User: The target is a DUF5069 domain-containing protein from Planctomycetota, and the binder is a nanobody.

Target sequence: MPRRQLRERFEALARTWRNECRFSSSMTEIAMHPAYQQIIGMGRDAVEFLLQELDRQPDHWFWALCAITGEDPVPPEDKGDLAAMAKVWLHWGKEHHYV

Starting nanobody: QVQLVESGGGSVQAGGSLRLSCAASGNISGILAMGWFRQGPGKEREGVASIVRRDGSTYYTDSVKGRFTISQDNAKNTIYLQMNSLKPEDTAMYFCAGFEGREDGGFLSLGRIYWGRGTQVTVSS

Computed backbone of the complex, before any changes:
Amino acid sequence: MPRRQLRERFEALARTWRNECRFSSSMTEIAMHPAYQQIIGMGRDAVEFLLQELDRQPDHWFWALCAITGEDPVPPEDKGDLAAMAKVWLHWGKEHHYV
Amino acid sequence: QVQLVESGGGSVQAGGSLRLSCAASGNISGILAMGWFRQGPGKEREGVASIVRRDGSTYYTDSVKGRFTISQDNAKNTIYLQMNSLKPEDTAMYFCAGFEGREDGGFLSLGRIYWGRGTQVTVSS
């Protein structure tokens, strides 16, 4: 799939997820949402897009990144701190040439 | 560490049924949810169904709603996927996933995603 079509697919899924989860009080429901799961299914094609979203605004993309890459670069002391976790993943992305 | 072992894959004719199992072992106390992904020939991996261990809430992709049922037996640390009315489009390698995490006061603390090695499902017309 061409990169433009991949970006369009990612953006549509992310928009659906944001729209359907903005009133949810359950973080588990937010992460298990089918659109979120489909972003995981895009695999490594979605990694650059996820990292770009973290750079723009830290958000709940860390499960998707962990699931896709099989990596867990965030040290235990930073878990739960969205800004710190975003910085770790952006550094990881630069080292692995995704950004 | 968590290990996930899938079983129950095989070949069936369209309209048939299969039941997949995924047994979890190791330190599973931190696993919030488990689920099934699949990857068909030349396709991206896609989410199929998932279940939250504590309350049994289930989630399905639209293409399997009404045909597939995810369930759990927490005494055996096992999840199941009952696949009915199978179509050739369901042909894929099916992977079990375990989602490490904890919900704390409205936030979801992240952990690892554990993957099984997969079990093949082939549906012939």

Where is the site?

Expert: It is mostly helical, taking in the target's M27, T28, M32, Q37, Q38, I40, W63, L82 and M85, along with loop residues such as K79 and G80. The starting nanobody has no reliable placement on it. All structures and outcomes here are computed predictions, plausible but not confirmed by measurement. Numbering runs sequentially along each chain, without an antibody scheme.

User: Call the best design so far the template. What does the edit L32F, in CDR1, do to the starting one?

Expert: Predicted affinity rises sharply. The nanobody now takes a defined pose, with F32 against the target's T28 and M32. An aromatic ring offers methionine a broader face than leucine does, which may anchor the loop. L32F enters the template.

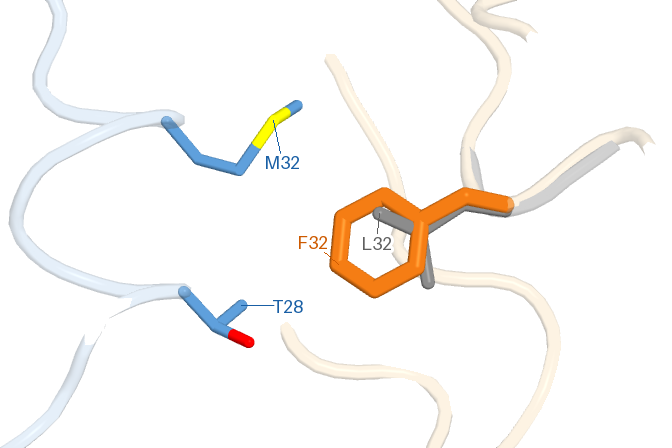
L32F beside target T28 and M32, with the old binder overlaid on the new pose, the old side chain gray, the new one orange and target residues blue. Only one of the repeated predictions is pictured each time, with dashes for its possible hydrogen bonds; the text goes by what most predictions agree on, which may be fewer bonds.

User: What about S50T, in CDR2?

Expert: Predicted affinity decreases, so S50 stays. Serine only grazes the target's M32, and threonine grazes both M32 and Q37. The added methyl group finds no firm packing, but these light contacts do not explain the loss.

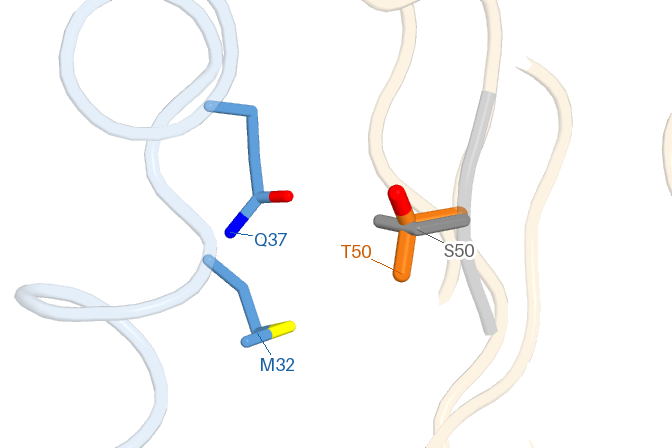
S50T near target M32 and Q37.

User: How does F32Y/L110A, spanning CDR1 and CDR3, fare?

Expert: The pair is predicted to be damaging and is dropped. Y32 hydrogen-bonds to the target's T28 and still rests against it, but gives up M32. A110 meets target W63, as leucine does, and adds C66. Elsewhere, the backbone of binder G47 loses its hydrogen bond to target Q38. This trial cannot divide the blame between the edits.

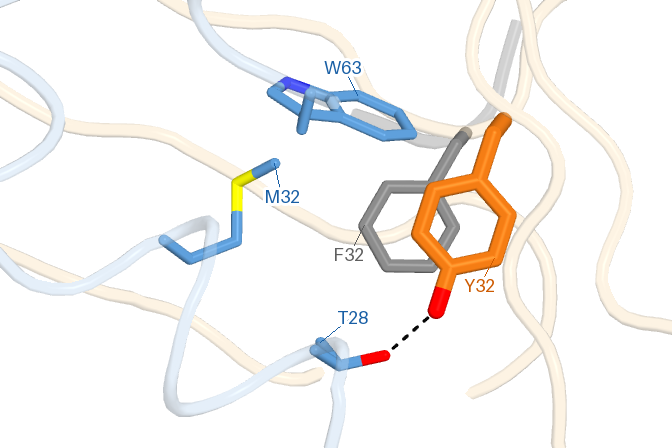
F32Y with target T28, M32 and W63.

User: And F32R/I113L, in the same loops?

Expert: Predicted affinity falls steeply, and the template is unchanged. There, F32 lies against target T28 and M32, and I113 against target A67, whereas the variant has no dependable pose. A charge on a largely nonpolar patch could be costly, though leucine's different branching may also matter.

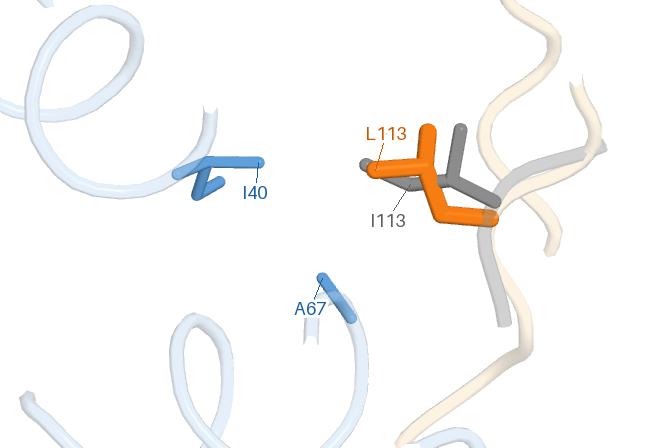
I113L overlaid on the earlier pose, near target I40 and A67.

User: What happens with F107L/L110A, both in CDR3?

Expert: Predicted affinity increases. Where F107 rests on the target's M85, L107 reaches H60 and L82 as well. Position 110 trades packing against target W63 for glancing contact with W63, D72 and K79, while binder F32 gains W63. Smaller side chains may let the loop settle better. Both edits join the template.

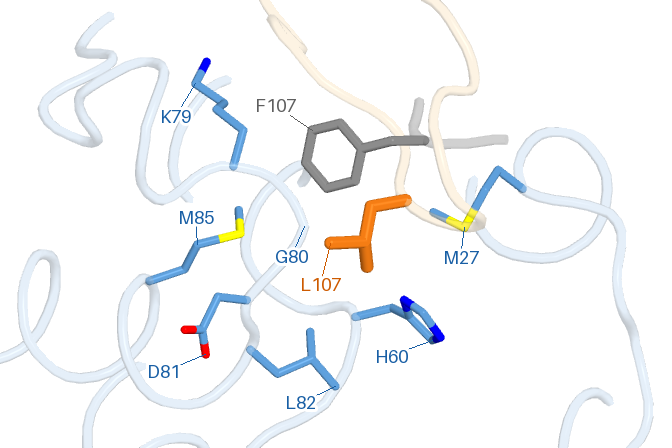
F107L among target H60, L82 and M85.

User: What does F99S do in CDR3?

Expert: It is predicted to be severely damaging. F99 spans the target's M32, Q37 and W63, and with serine no convincing pose emerges. A small polar side chain probably leaves that space unfilled. The template keeps F99.

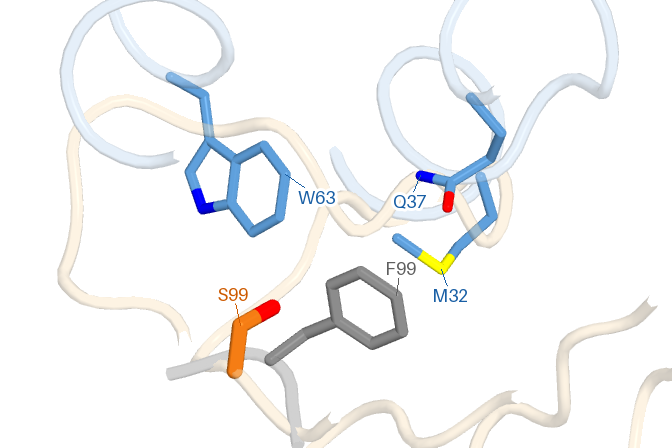
F99S overlaid on the earlier pose, with target M32, Q37 and W63.

User: How about the CDR3 charge reversal E103K?

Expert: This edit is predicted to be advantageous and is carried forward. Both side chains lie against target M27. Elsewhere, binder E44, D104 and S109 gain contact with target M42, K79 and M85 respectively, while binder F37 loses target G41 and binder L107 loses M85. Lysine forms no salt bridge, so the benefit may come from this wider adjustment.

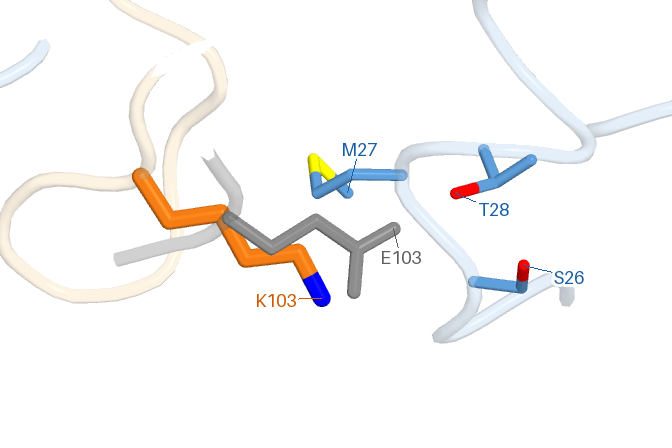
E103K beside target S26, M27 and T28.

User: And D104G, next door?

Expert: It is predicted to be tolerated, with essentially no change. D104 leans on the target's K79, while glycine just brushes K79 and G80. That side-chain contact seems dispensable, although the template retains D104.

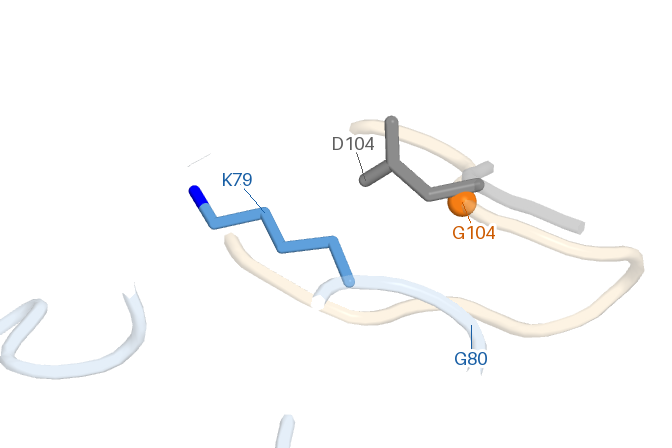
D104G near target K79 and G80.

User: What comes of L108V, also in CDR3?

Expert: Predicted affinity falls a long way, so L108 stays. Leucine bridges the target's M27 and W63, and the valine variant cannot be placed reliably. Valine is also hydrophobic, but it is shorter and branches nearer the backbone, which suggests that reach and shape matter here.

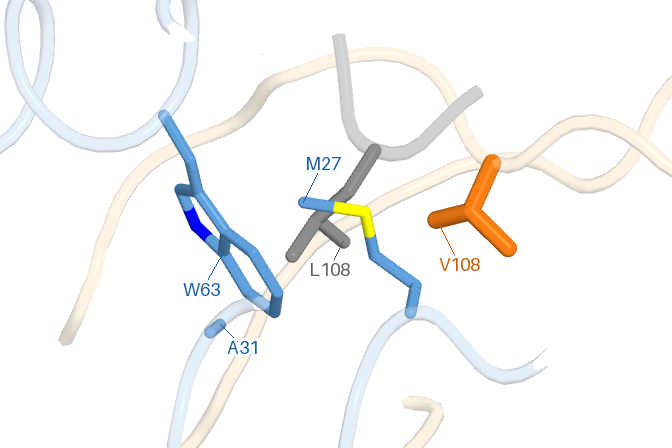
L108V with target M27, A31 and W63.

User: What does F32Y do by itself?

Expert: Predicted affinity decreases greatly. F32 sits against target T28 and M32, but with tyrosine this template loses its defined pose. The only addition is a hydroxyl group, which may be hard to fit or costly to bury. F32 remains.

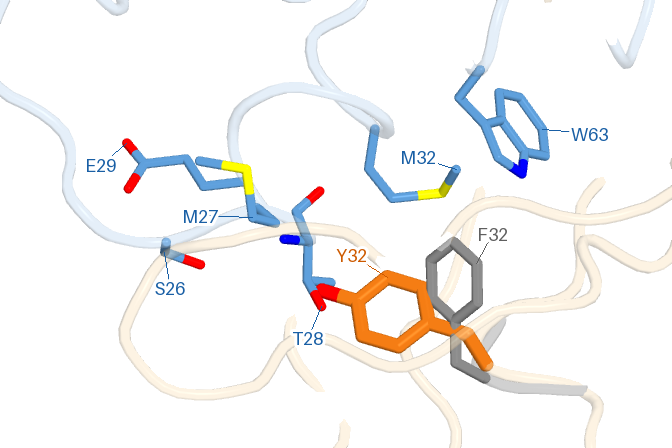
F32Y overlaid on the earlier pose, near target T28, M32 and W63.

User: And A110L, restoring the original CDR3 residue?

Expert: It is predicted to be highly damaging. Alanine skims the target's W63, C66, D72 and K79. Leucine presses against W63, the pose shifts, and binder F32, F37 and E44 lose target T28, I40 and M42 respectively. Extra bulk here seems to displace the rest of the interface, and the template keeps A110.

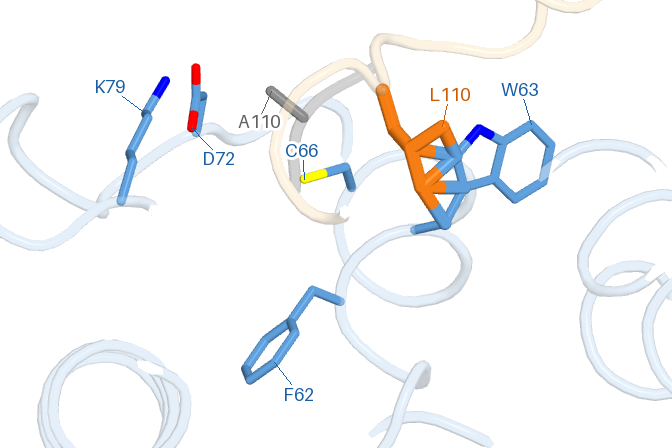
A110L among target W63, C66, D72 and K79.

User: How does F99R fare?

Expert: Predicted affinity falls heavily, and F99 stays. The ring's contacts with target M32, Q37 and W63 give way to an uncertain pose. Arginine is large, so size alone appears insufficient, and its charge probably suits this mostly nonpolar spot poorly.

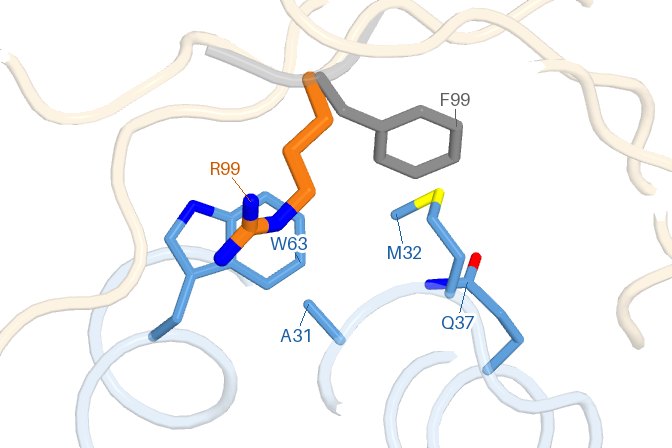
F99R overlaid on the earlier pose, with target M32, Q37 and W63.

User: What about L107F/A110L together?

Expert: The combination is predicted to be strongly damaging and is not kept. L107 contacts target G80 and L82, whereas F107 meets M27 in a shifted pose. L110 lodges against target C66 in place of alanine's light contacts. Binder F37 and E44 lose target I40 and M42, and binder E100 loses its backbone hydrogen bond to target W63. Since A110L alone is very costly, phenylalanine's share is unclear.

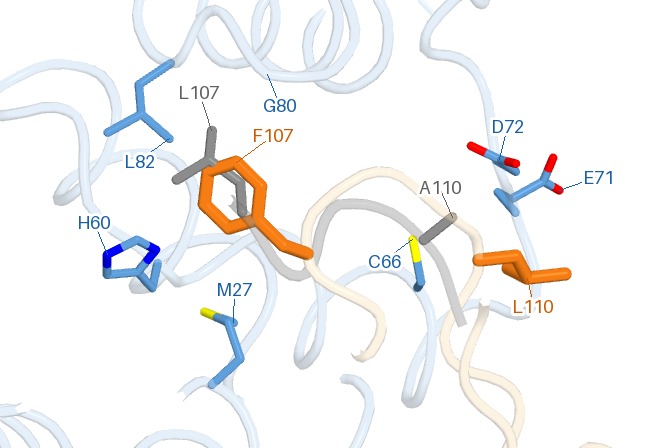
L107F/A110L with target M27, C66, G80 and L82.

User: What follows from E100I/G106W, in CDR3?

Expert: Predicted affinity decreases sharply, leaving the template as it is. E100 bonds through its backbone to target W63, and G106 lightly touches target M27, but the variant has no trustworthy pose. Tryptophan may crowd the loop or prevent a turn that glycine allows, though neither edit is isolated.

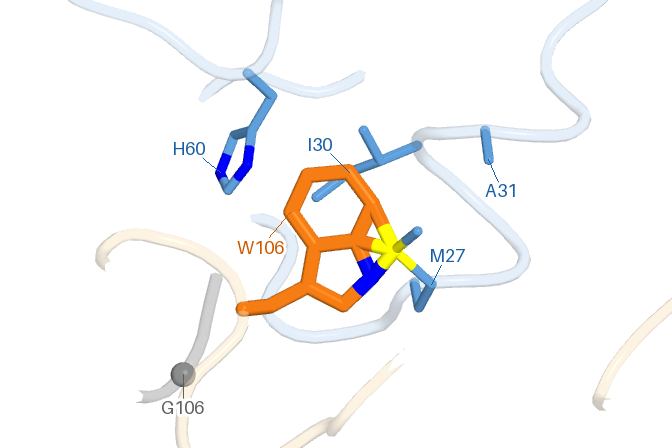
G106W near target M27, I30, A31 and H60.

User: And V52Q/G101D, in CDR2 and CDR3?

Expert: These edits are predicted to be very damaging, and neither is kept. V52 rests on target T28 and G101 grazes target W63, while the variant finds no settled placement. Both replacements are larger and more polar, so either could disturb a close fit.

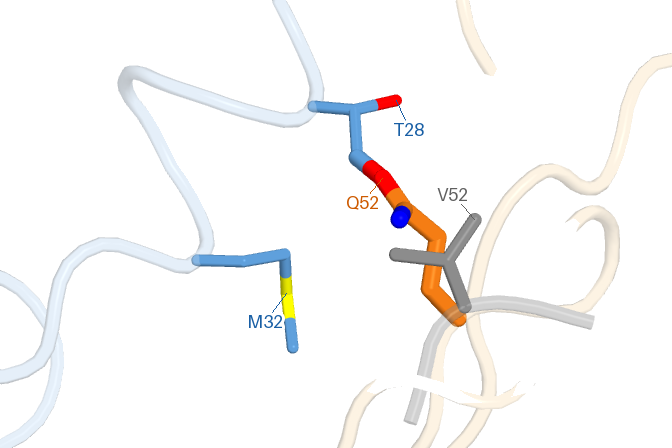
V52Q beside target T28 and M32.

User: What does K103W/G105S do in CDR3?

Expert: Predicted affinity rises, and both edits enter the template. W103 keeps lysine's contact with target M27, and S105 sits against target G80, which glycine only brushes. Binder E44 gains target R9, and binder L107 regains target M85. An indole ring beside methionine and a closer fit at G80 are both plausible contributors.

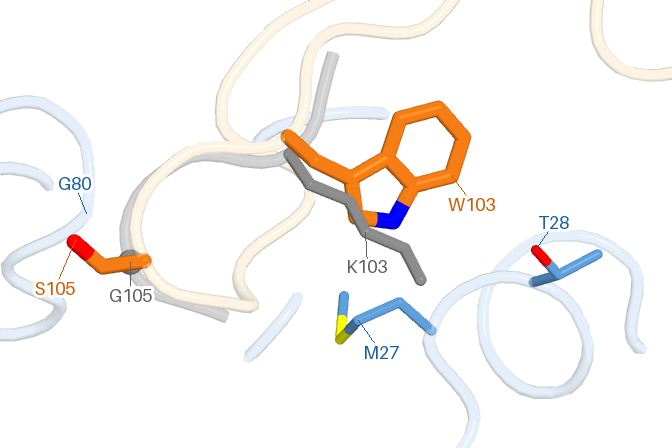
K103W/G105S with target M27, T28 and G80.

User: How about E100I/L107H, in the same loop?

Expert: Predicted affinity falls substantially, so the template stands. I100 preserves the backbone hydrogen bond to target W63. H107 keeps target G80 and L82 and adds a hydrogen bond to the G80 backbone, but loses M85. Binder S105 and S109 also lose target G80 and M85 respectively. The new bond may not repay the lost packing, though E100I could share the cost.

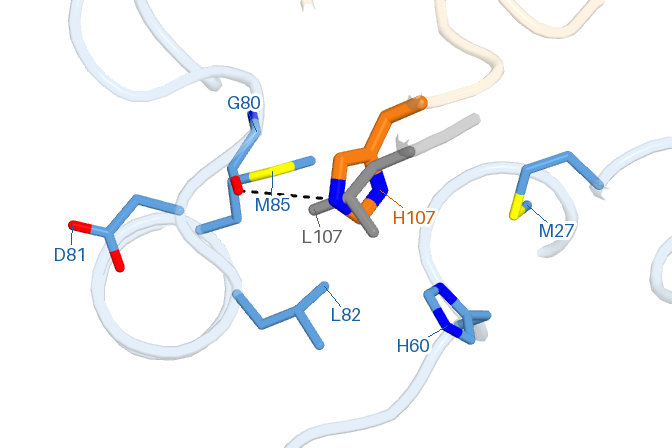
L107H among target G80, L82 and M85.

User: What happens with G111S, further along CDR3?

Expert: It is predicted to be severely damaging, and G111 stays. Glycine skims target W63, C66 and A67. Serine presses on W63 and hydrogen-bonds to its backbone, but binder E100 loses its own bond to W63, and binder E44 and D104 lose target R9 and K79. Even a small side chain here seems to unsettle other contacts.

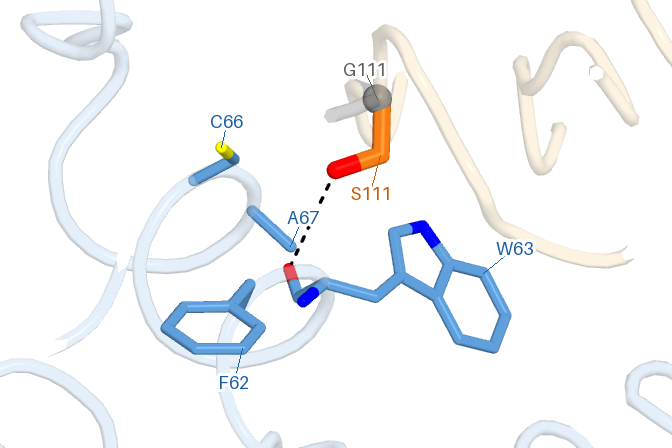
G111S near target W63, C66 and A67.

User: And F99W?

Expert: Predicted affinity decreases greatly. Tryptophan keeps phenylalanine's contacts with target M32, Q37 and W63 and adds a hydrogen bond to Q37, while binder F37 gains target G41. However, binder I113 loses target I40 and W63, and binder S105 loses target G80. The larger ring may fit only at the expense of other residues. The template keeps F99.

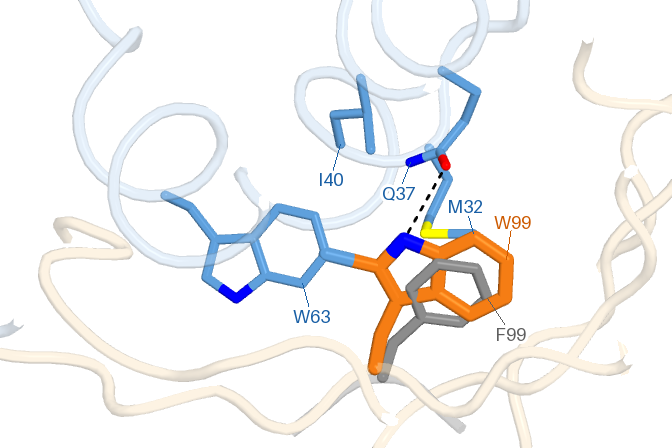
F99W with target M32, Q37, I40 and W63.

User: Which design is best overall?

Expert: It carries L32F/E103W/G105S/F107L/L110A relative to the start. Its predicted affinity is far higher, and its interface is modelled with confidence.

Final nanobody: QVQLVESGGGSVQAGGSLRLSCAASGNISGIFAMGWFRQGPGKEREGVASIVRRDGSTYYTDSVKGRFTISQDNAKNTIYLQMNSLKPEDTAMYFCAGFEGRWDSGLLSAGRIYWGRGTQVTVSS

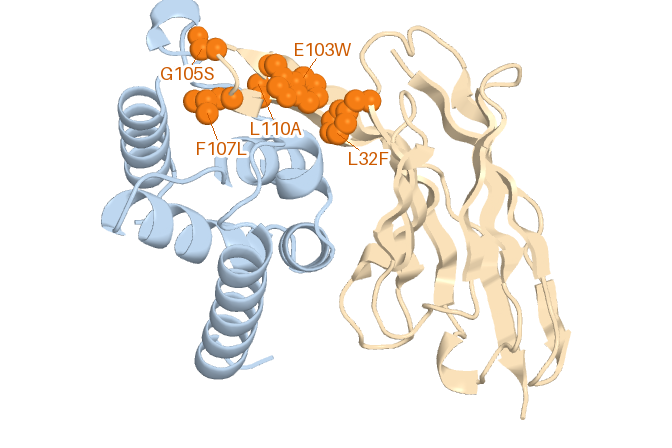
The whole final complex, with the target pale blue, the binder pale orange and side chains that differ from the start as orange spheres.

User: What does this target want from a binder?

Expert: The predictions favor closely fitted hydrophobic side chains around the target's M27, M32 and W63. On the binder, that means phenylalanine at 32 and 99 and leucine at 108, supported by I113. Binder W103 covers target M27, while binder S105, L107 and S109 meet the target's stretch from K79 to M85. The evidence for W103, S105 and L107 comes only from paired edits.

Polar contacts complete the modelled interface. Framework E44 forms a salt bridge with target R9, framework G47 and T61 hydrogen-bond to target Q38, and the backbone of binder E100 bonds to target W63.

The predictions also favor keeping the binder small at A110 and G111, while D104 appears more forgiving. They disfavor tyrosine at 32, threonine at 50, valine at 108, and serine, arginine or tryptophan at 99, along with designs that gain a hydrogen bond while giving up existing packing.